# Reading substitutions at an antibody interface

## The starting design and how it sits

The starting design is an antibody Fv modelled against the Activator of Hsp90 ATPase homologue 1/2-like C-terminal domain-containing protein of Croceivirga radicis, possibly a single domain of it. Every structure and binding effect here comes from computation, not experiment.

Target: MLNKDSFHLTRTANAQHTLLWETYTNPDHIKHWNYPSYDWKCIDIEVNLKEGGFFKCKLQSVKDDFLLEFNAVFNKVITNRLLDFTESYGRNFIMEFTPNENGCIIMHKADYESQNSVKVQQEYISLIIDNYITYSEKLQQSLL

Starting design: VH: QVQLQESGPGLVAPSQSLSITCTVSGFLDIFDAINWVRQPPGKGLEWLGMISVSGSTAYNSALKSRLSISKDNSKSQVFLKMNSLHTDDTARYYCARSYLYLIEYWGQGTTLTVSS VL: DIVLTQSPASLSASVGETVTITCRASGNIYDKLAWYQQKQGKSPQLLVYYADDLEDGVPSRFSGSGSGTQYSLKINSLQPEDFGSYYCQHTRFVPLTFGGGTKLEIK

This is the structural model for those sequences.
């Protein structure tokens, strides 16, 4: 059975929660932030945004043909507020979008993979969330 | 906690084939891969190749024509095959687990001697 | 393929000294560099990743630095247990090549 310990991350984003929802769930946006470094790109993104729907993508190394696949099923979708999804090896993820006066509070829960260093996993998860927020904040500014 | 255990034939004749097995505790993250690395006696480390959880493989460019990496998920095992062995293939062979290319955990290694 | 050139190939130093080992890449690896320590008869162990991040449990006398194509591992105040070999490896893209190694001998 998978490790139930998880990483909890909170960030404040200077963007509207509806924009943050859109950038998190739309493949046209996801490809711009969902990578651990510039050595990878996120491709073949498919999102069926409903309870029981799927989220699929691949990370492709930019200099070779090595691929990493991510496949998940949405357990709960509350538009503009909550995503709860479980990837194909049983790890659960939660994203919460709580609007405030100046933007949005992002709360993220990510189950640890039990075989890898907690510190490395925390650094990866934080990087991805910070990429996402940075992309969304830039997009928000471009719309003003 | 990661555990990796290599097992292999120990001694093989030249021109024969090598098969080494790595027994791995868990393949649970999509970003994990098992790497093979060798070290000839008194020499440095040489990366041989890797296989991801989804079965994607990559190989050392100079050795690619002689290498094959495969896995059996039901036994939590990864296999290194190398054909057309030379005495220069004498080395300690490690399997090692990486996350997004970063190798963090190594097995103890198993020694292969290629000799008549 | 990225070629990593380590220097020096071997090094002798006394307990308490500070040493620096360098790793030069044939192309920009964007801080995707790891350092490993290998003691005699043992498997390699990760010391530093992403050029300057210290692995948990590694003493603070170890530090990594560099960017682009030039990287260094520094060991302050050498201890007897630091004897062994050191390897750099890039983690940017396959093949994930190693440097040639540096053998550190403690006088």
């Amino acid at each position: 059975m998978l490790n139930k310990d998880s990483f909890h991350l909170t960030r404040t984003a200077n963007a509207q929660h509806t924009l943050l929802w859109e950038t998190y769930t739309n493949p046209d946006h996801i490809k711009h932030w969902n990578y651990p470094s510039y050595d990878w790109k996120c491709i073949d993104i498919e999102v069926n945004l409903k309870e029981g729907g799927f989220f699929k993508c691949k990370l492709q190394s930019v200099k070779d043909d090595f691929l990493l696949e991510f496949n998940a099923v949405f357990n709960k979708v509350i538009t503009n507020r909550l995503l709860d999804f479980t990837e194909s090896y049983g790890r659960n993820f939660i994203m919460e979008f709580t609007p405030n006066e100046n933007g949005c509070i992002i709360m993220h829960k990510a189950d640890y993979e039990s075989q890898n260093s907690v510190k490395v996993q925390q650094e990866y998860i934080s990087l991805i969330i910070d990429n996402y927020i940075t992309y969304s904040e830039k997009l928000q500014q471009s719309l003003l | 906690q990661v555990q990796l255990q290599e097992s292999g034939p120990g001694l093989v004749a030249p021109s024969q084939s090598l098969s080494i097995t790595c027994t791995v505790s868990g393949f649970l993250d999509i970003f994990d891969a098992i790497n093979w690395v060798r070290q000839p006696p008194g020499k440095g480390l040489e990366w041989l190749g890797m296989i991801s959880v989804s079965g994607s493989t990559a190989y050392n460019s100079a050795l690619k024509s002689r290498l094959s990496i495969s896995k059996d998920n039901s036994k939590s095992q990864v296999f290194l095959k190398m054909n057309s062995l030379h005495t220069d293939d004498t080395a300690r062979y490690y399997c090692a687990r990486s996350y997004l290319y970063l190798i963090e955990y190594w097995g103890q290694g198993t020694t292969l001697t290629v000799s008549s | 393929d990225i070629v990593l050139t380590q220097s020096p190939a071997s090094l002798s130093a006394s307990v308490g000294e500070t040493v620096t080992i360098t790793c030069r890449a044939s192309g920009n690896i964007y801080d995707k560099l790891a350092w490993y320590q290998q003691k005699q008869g043992k498997s390699p162990q990760l010391l530093v990743y992403y050029a300057d991040d210290l692995e948990d449990g590694v003493p603070s006398r170890f530090s990594g630095s560099g960017s682009g194509t030039q990287y260094s591992l520094k060991i302050n105040s050498l201890q007897p247990e630091d004897f062994g070999s050191y390897y750099c490896q890039h983690t940017r893209f396959v093949p994930l090549t190693f440097g040639g190694g540096t053998k550190l001998e403690i006088k």

H: and L: mark the binder's heavy and light chains, each numbered sequentially, and residues without a prefix belong to the target.

The heavy chain makes most of the contacts. CDR-H1 reaches strand residues L68, E69, F70 and R91, while CDR-H2 lies against F66, L67 and Y89. CDR-H3 spans W40, the loop from E113 to S117, and the helix bearing V120 and Y124. The light chain meets that helix at K119 and E123, and loop residues D39, K63 and D64.

Each design is compared with its parent, the best design so far.

## Design 1: H:Y105→N

What happens when this CDR-H3 tyrosine becomes asparagine?

Prediction: The design is predicted to bind more weakly. H:Y105 packs against N116 and hydrogen-bonds to the backbone of S117. Asparagine is also polar, but it is shorter and has no ring, so it may be unable to do both jobs. That explanation is tentative, because the new complex cannot be modelled reliably. The parent stays.

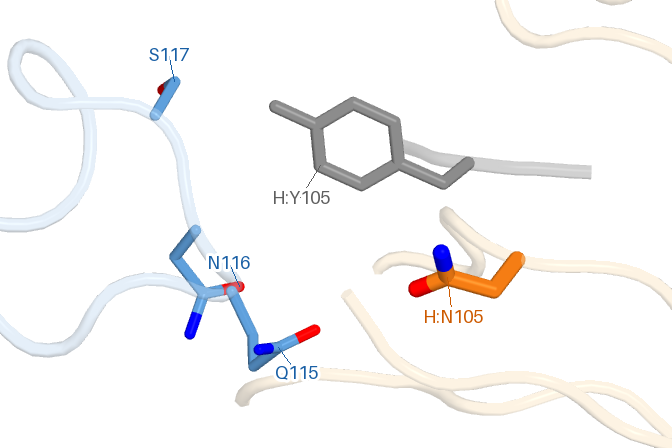
H:Y105→N beside Q115, N116 and S117, with the old side chain gray, the new one orange and target residues blue. In every panel, a dashed line is a polar contact in that particular model; a bond that most other predictions lack is treated as absent in the text.

## Design 2: H:L28→S

How does serine compare with leucine at this CDR-H1 position?

Prediction: Much tighter binding is expected. The leucine only grazes Y89 and S114, whereas serine sits against E113 and hydrogen-bonds to it. A small hydroxyl side chain probably suits this acidic neighbor better than a poorly packed hydrocarbon does. Elsewhere, H:S54 gains a hydrogen bond to the L67 backbone and L:V94 loses its backbone bond to D64. This design becomes the parent.

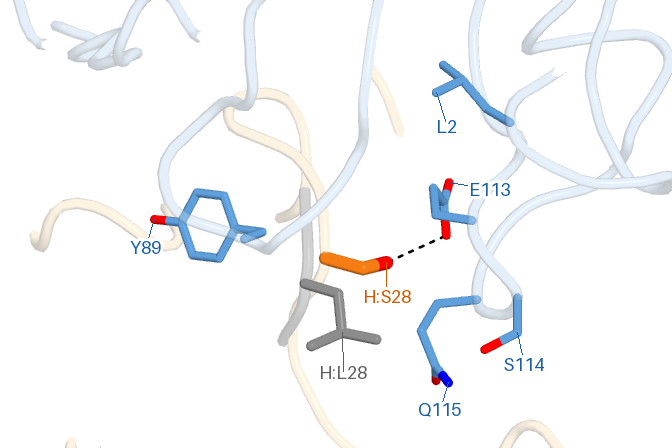
H:L28→S with Y89, E113, S114 and Q115.

## Design 3: L:D53→Y

What does exchanging a CDR-L2 aspartate for tyrosine do?

Prediction: This design is predicted to bind more weakly. L:D53 lies near E123, another negative charge, and tyrosine removes that pairing but makes only glancing contact with E123. The contacts do not explain the loss, though they show that relieving an apparent repulsion need not help. The aspartate is kept.

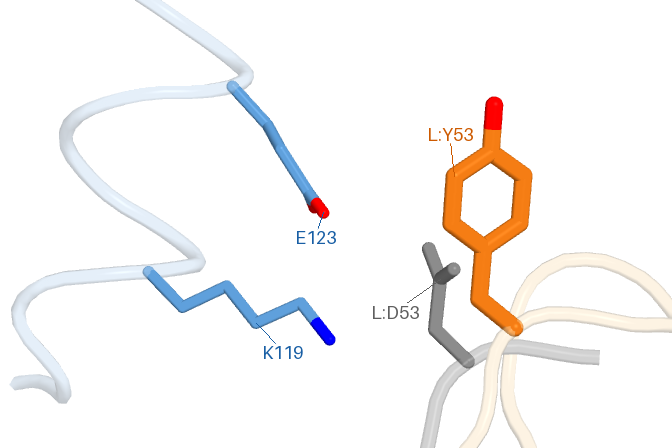
L:D53→Y near K119 and E123.

## Design 4: H:S54→P

What follows from placing proline in CDR-H2?

Prediction: Modelled binding is much weaker. H:S54 hydrogen-bonds to the L67 backbone and rests against E69. Proline touches L68 and E69 but cannot donate a hydrogen bond. Although H:S52 picks up a bond to L67, H:V53 loses Y89 and H:Y99 loses Y124. The rigid ring may distort the loop's fit along this strand, and the parent is retained.

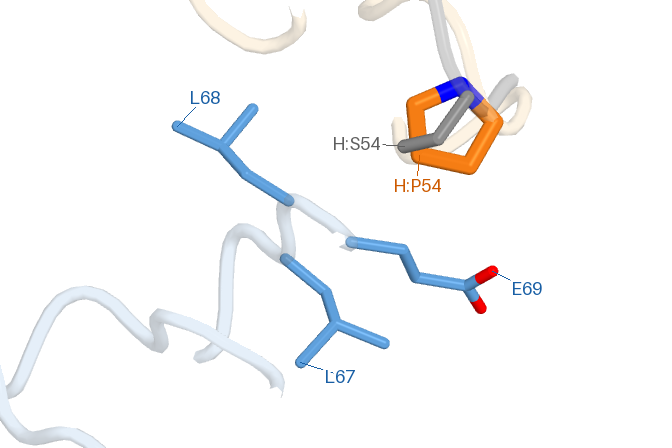
H:S54→P alongside L67, L68 and E69.

## Design 5: L:V94→P

How does proline fare in CDR-L3?

Prediction: Here the design is predicted to bind more tightly. Valine and proline both just brush D64, so direct contact offers no explanation. Proline may steady the loop in a useful shape. L:R92 is also no longer close to the like-charged K63, and H:I30 gains contact with L68. The substitution is carried forward in the new parent.

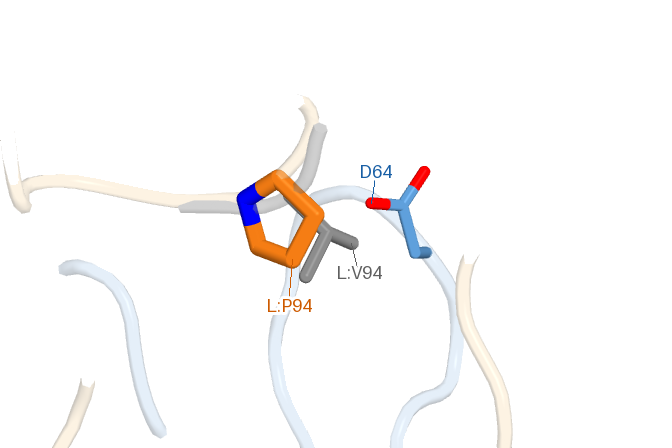
L:V94→P next to D64.

## Design 6: L:F93→L

What if the neighboring phenylalanine becomes leucine?

Prediction: Binding is expected to be much weaker. Both side chains lie against D39 and K63, but a flat ring may fit along the lysine's hydrocarbon stem better than a branched chain does. Across the interface, H:S28 also loses its hydrogen bond and packing with E113, so the cause may not be purely local. The parent is unchanged.

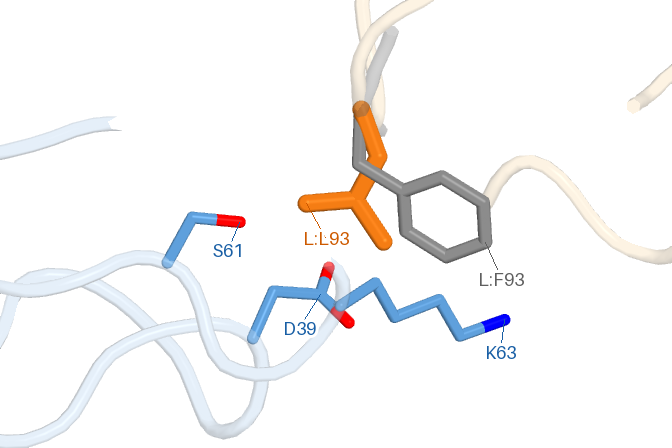
L:F93→L with D39, S61 and K63.

## Design 7: H:R97→V

What is the effect of valine in place of arginine at the base of CDR-H3?

Prediction: The design is predicted to bind much more weakly. The long arginine reaches Q115, while valine makes no lasting contact with the target. The hydrogen bond from framework residue H:S25 to Q115 disappears too. Arginine's reach probably helps hold this polar loop, and its charge may offset the nearby acidic residues. H:R97 stays.

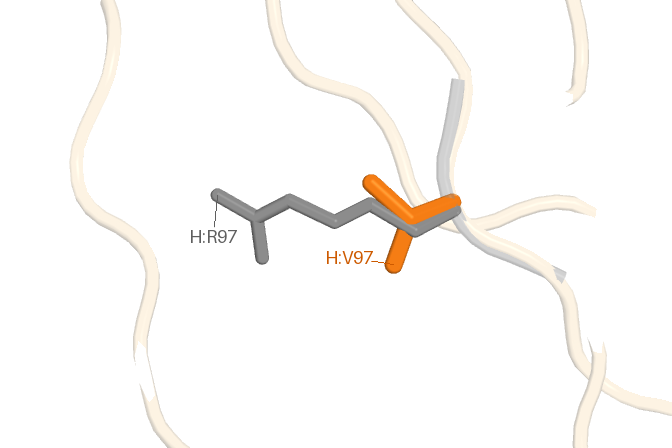
H:R97→V, with the old binder overlaid on the new pose and no target residue near enough to draw.

## Design 8: H:Y99→P

How does the design respond to proline at this CDR-H3 position?

Prediction: Computed binding is about the same. Tyrosine lies against N116, V120 and Y124, while proline touches only V120. The binder also adopts a different pose, which may compensate for the lost contacts, so the tie says little about tyrosine's value in the original one. The parent is kept.

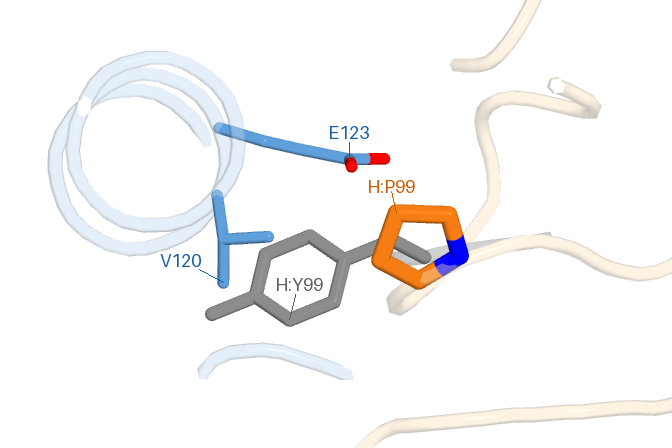
H:Y99→P near V120 and E123, with the old binder overlaid on the new pose.

## Design 9: H:A33→V and H:V53→S

What do these substitutions in CDR-H1 and CDR-H2 do together?

Prediction: The pair is predicted to bind more tightly than the parent. H:A33 has no consistent target contact, but the larger valine reaches the ring of F66. At H:53, valine's packing against Y89 gives way to a hydrogen bond from serine. Nearby, H:I30 trades L68 for E69 and Y89, and H:S52 takes over the L67 backbone bond from H:S54.

Added hydrophobic contact and a polar partner for the tyrosine are both plausible benefits, but neither substitution is tested alone. Both pass into the new parent.

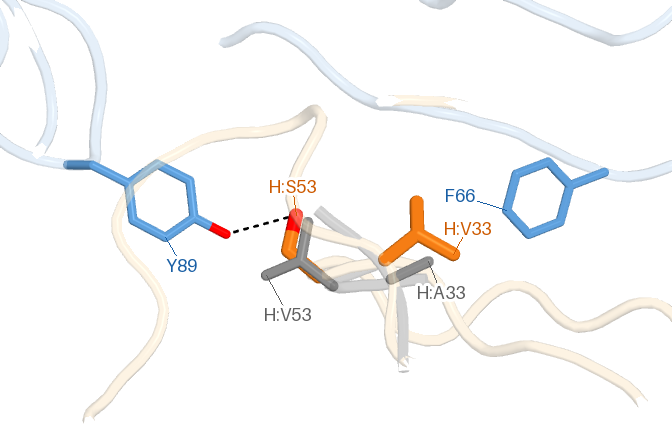
H:A33→V and H:V53→S with F66 and Y89.

## Design 10: H:D29→Y and H:S53→R

What happens with tyrosine in CDR-H1 and arginine in CDR-H2?

Prediction: Weaker binding is expected. H:D29 forms a salt bridge with R91, despite lying against the like-charged E113, and its tyrosine replacement only skims Q115 and N116. At H:53, the hydrogen bond to Y89 is exchanged for a salt bridge with D64. The pose shifts as well. The new bridge may not repay the lost contacts, but the loss cannot be assigned to either substitution. Neither is kept.

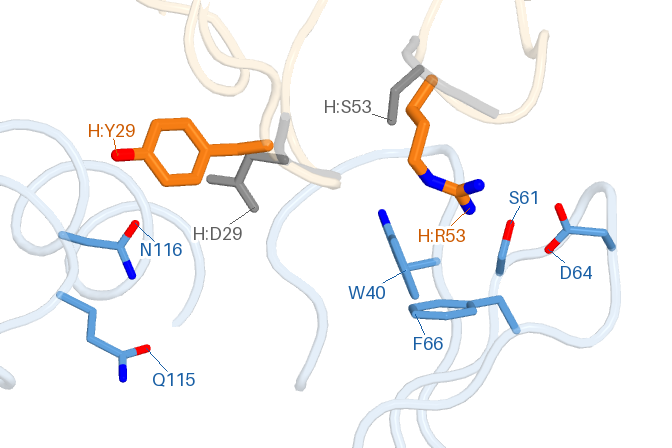
H:D29→Y and H:S53→R with W40, D64, F66, Q115 and N116, the old binder overlaid on the new pose.

## Design 11: H:E104→D

What does shortening this acidic CDR-H3 side chain do?

Prediction: The design is predicted to bind more weakly. In the parent, glutamate hydrogen-bonds to both the side chain and backbone of S117 and touches V120. Aspartate keeps only the side-chain bond, and H:R97 loses its hydrogen bond to Q115. Since the charge is unchanged, reach is the likely difference. The glutamate remains.

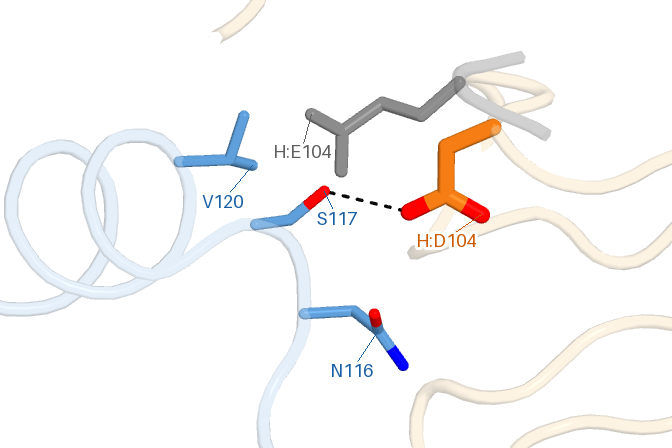
H:E104→D beside N116, S117 and V120.

## Design 12: H:Y99→M

How does methionine compare with tyrosine against the target's helix?

Prediction: Much weaker binding is computed. Both residues touch N116, V120, Q121 and Y124, so the partners alone do not explain it. H:F31 loses Y124, although L:Y50 gains a hydrogen bond to it. In this pose, a rigid ring may support packing around Y124 better than a flexible chain. The earlier proline, which tied with its parent, came with a different pose. Tyrosine is retained.

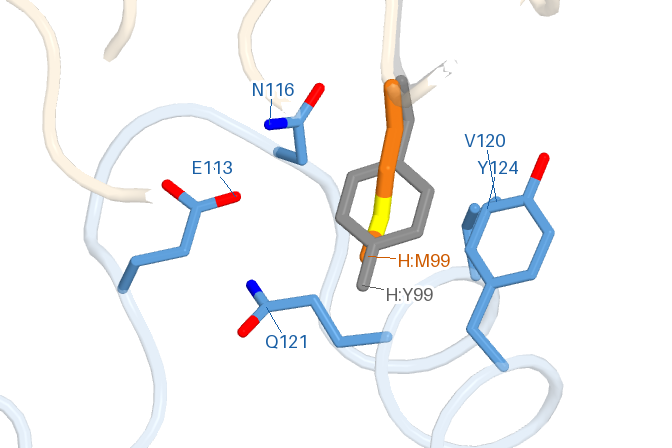
H:Y99→M with N116, V120, Q121 and Y124.

## Design 13: L:F93→N

What does a small amide do in place of this CDR-L3 ring?

Prediction: This design is predicted to bind more weakly. Phenylalanine rests against K63, whereas asparagine scarcely reaches K63 or D39. H:L100 also loses W40, and H:E104 loses V120. A polar group might seem suited to these charged neighbors, but the ring's broad surface appears more useful. The parent stands.

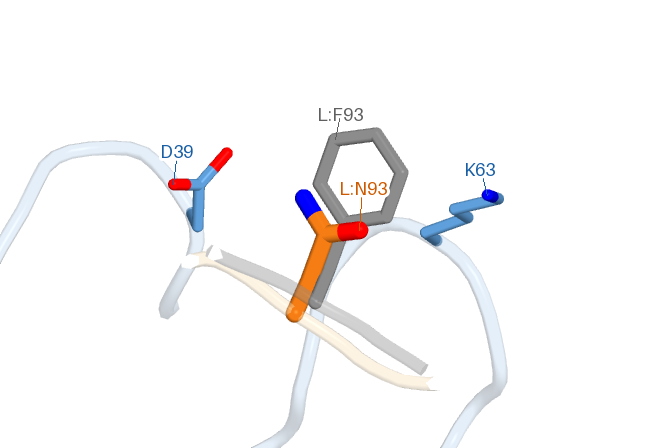
L:F93→N near D39 and K63.

## Design 14: L:F93→Q

And what does the longer amide, glutamine, do there?

Prediction: Modelled binding is weaker than the parent's. Glutamine keeps the contact with K63, but H:L100 loses W40 and H:I30 loses Y89. Leucine, asparagine and glutamine all fall short, which suggests that the aromatic shape matters beyond simply reaching K63. Phenylalanine is kept.

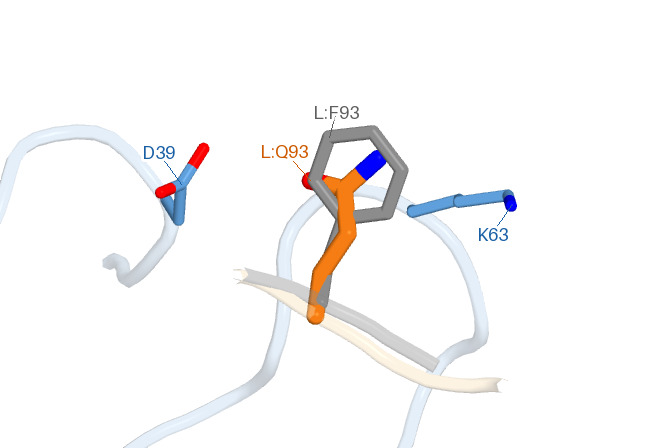
L:F93→Q near D39 and K63.

## The resulting design

Design 9 is the best overall, carrying H:L28→S, H:A33→V, H:V53→S and L:V94→P. It is predicted to bind much more tightly than the starting design, and its interface is modelled with confidence.

Final design: VH: QVQLQESGPGLVAPSQSLSITCTVSGFSDIFDVINWVRQPPGKGLEWLGMISSSGSTAYNSALKSRLSISKDNSKSQVFLKMNSLHTDDTARYYCARSYLYLIEYWGQGTTLTVSS VL: DIVLTQSPASLSASVGETVTITCRASGNIYDKLAWYQQKQGKSPQLLVYYADDLEDGVPSRFSGSGSGTQYSLKINSLQPEDFGSYYCQHTRFPPLTFGGGTKLEIK

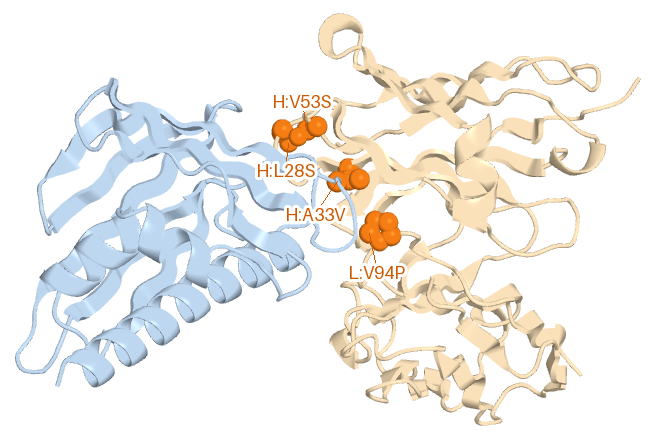
The whole final complex, with the target pale blue, the binder pale orange and side chains that differ from the start as orange spheres.

## What this target wants from a binder

Along the polar stretch from E113 to S117, the predictions favor side chains of suitable reach: a small hydroxyl at H:28 for E113, arginine at H:97 for Q115, glutamate at H:104 for S117 and, less certainly, tyrosine at H:105 for N116.

They favor aromatic rings at H:99, against V120 and Y124 in this pose, and at L:93, against K63. Proline suits L:94. Valine at H:33 and serine at H:53 are favored as a pair, meeting F66 and Y89. The modelled interface also rests on hydrophobic packing by H:I30, H:F31, H:L100 and H:Y101, none of them varied, and on salt bridges from H:D29 to R91 and L:R92 to D39.

The predictions argue against proline at H:54 beside the L67 strand, shorter side chains facing Q115 to S117, methionine at H:99, and leucine or amides at L:93. They also disfavor tyrosine at L:53, and tyrosine at H:29 combined with arginine at H:53, even though both designs remove a close pair of like charges.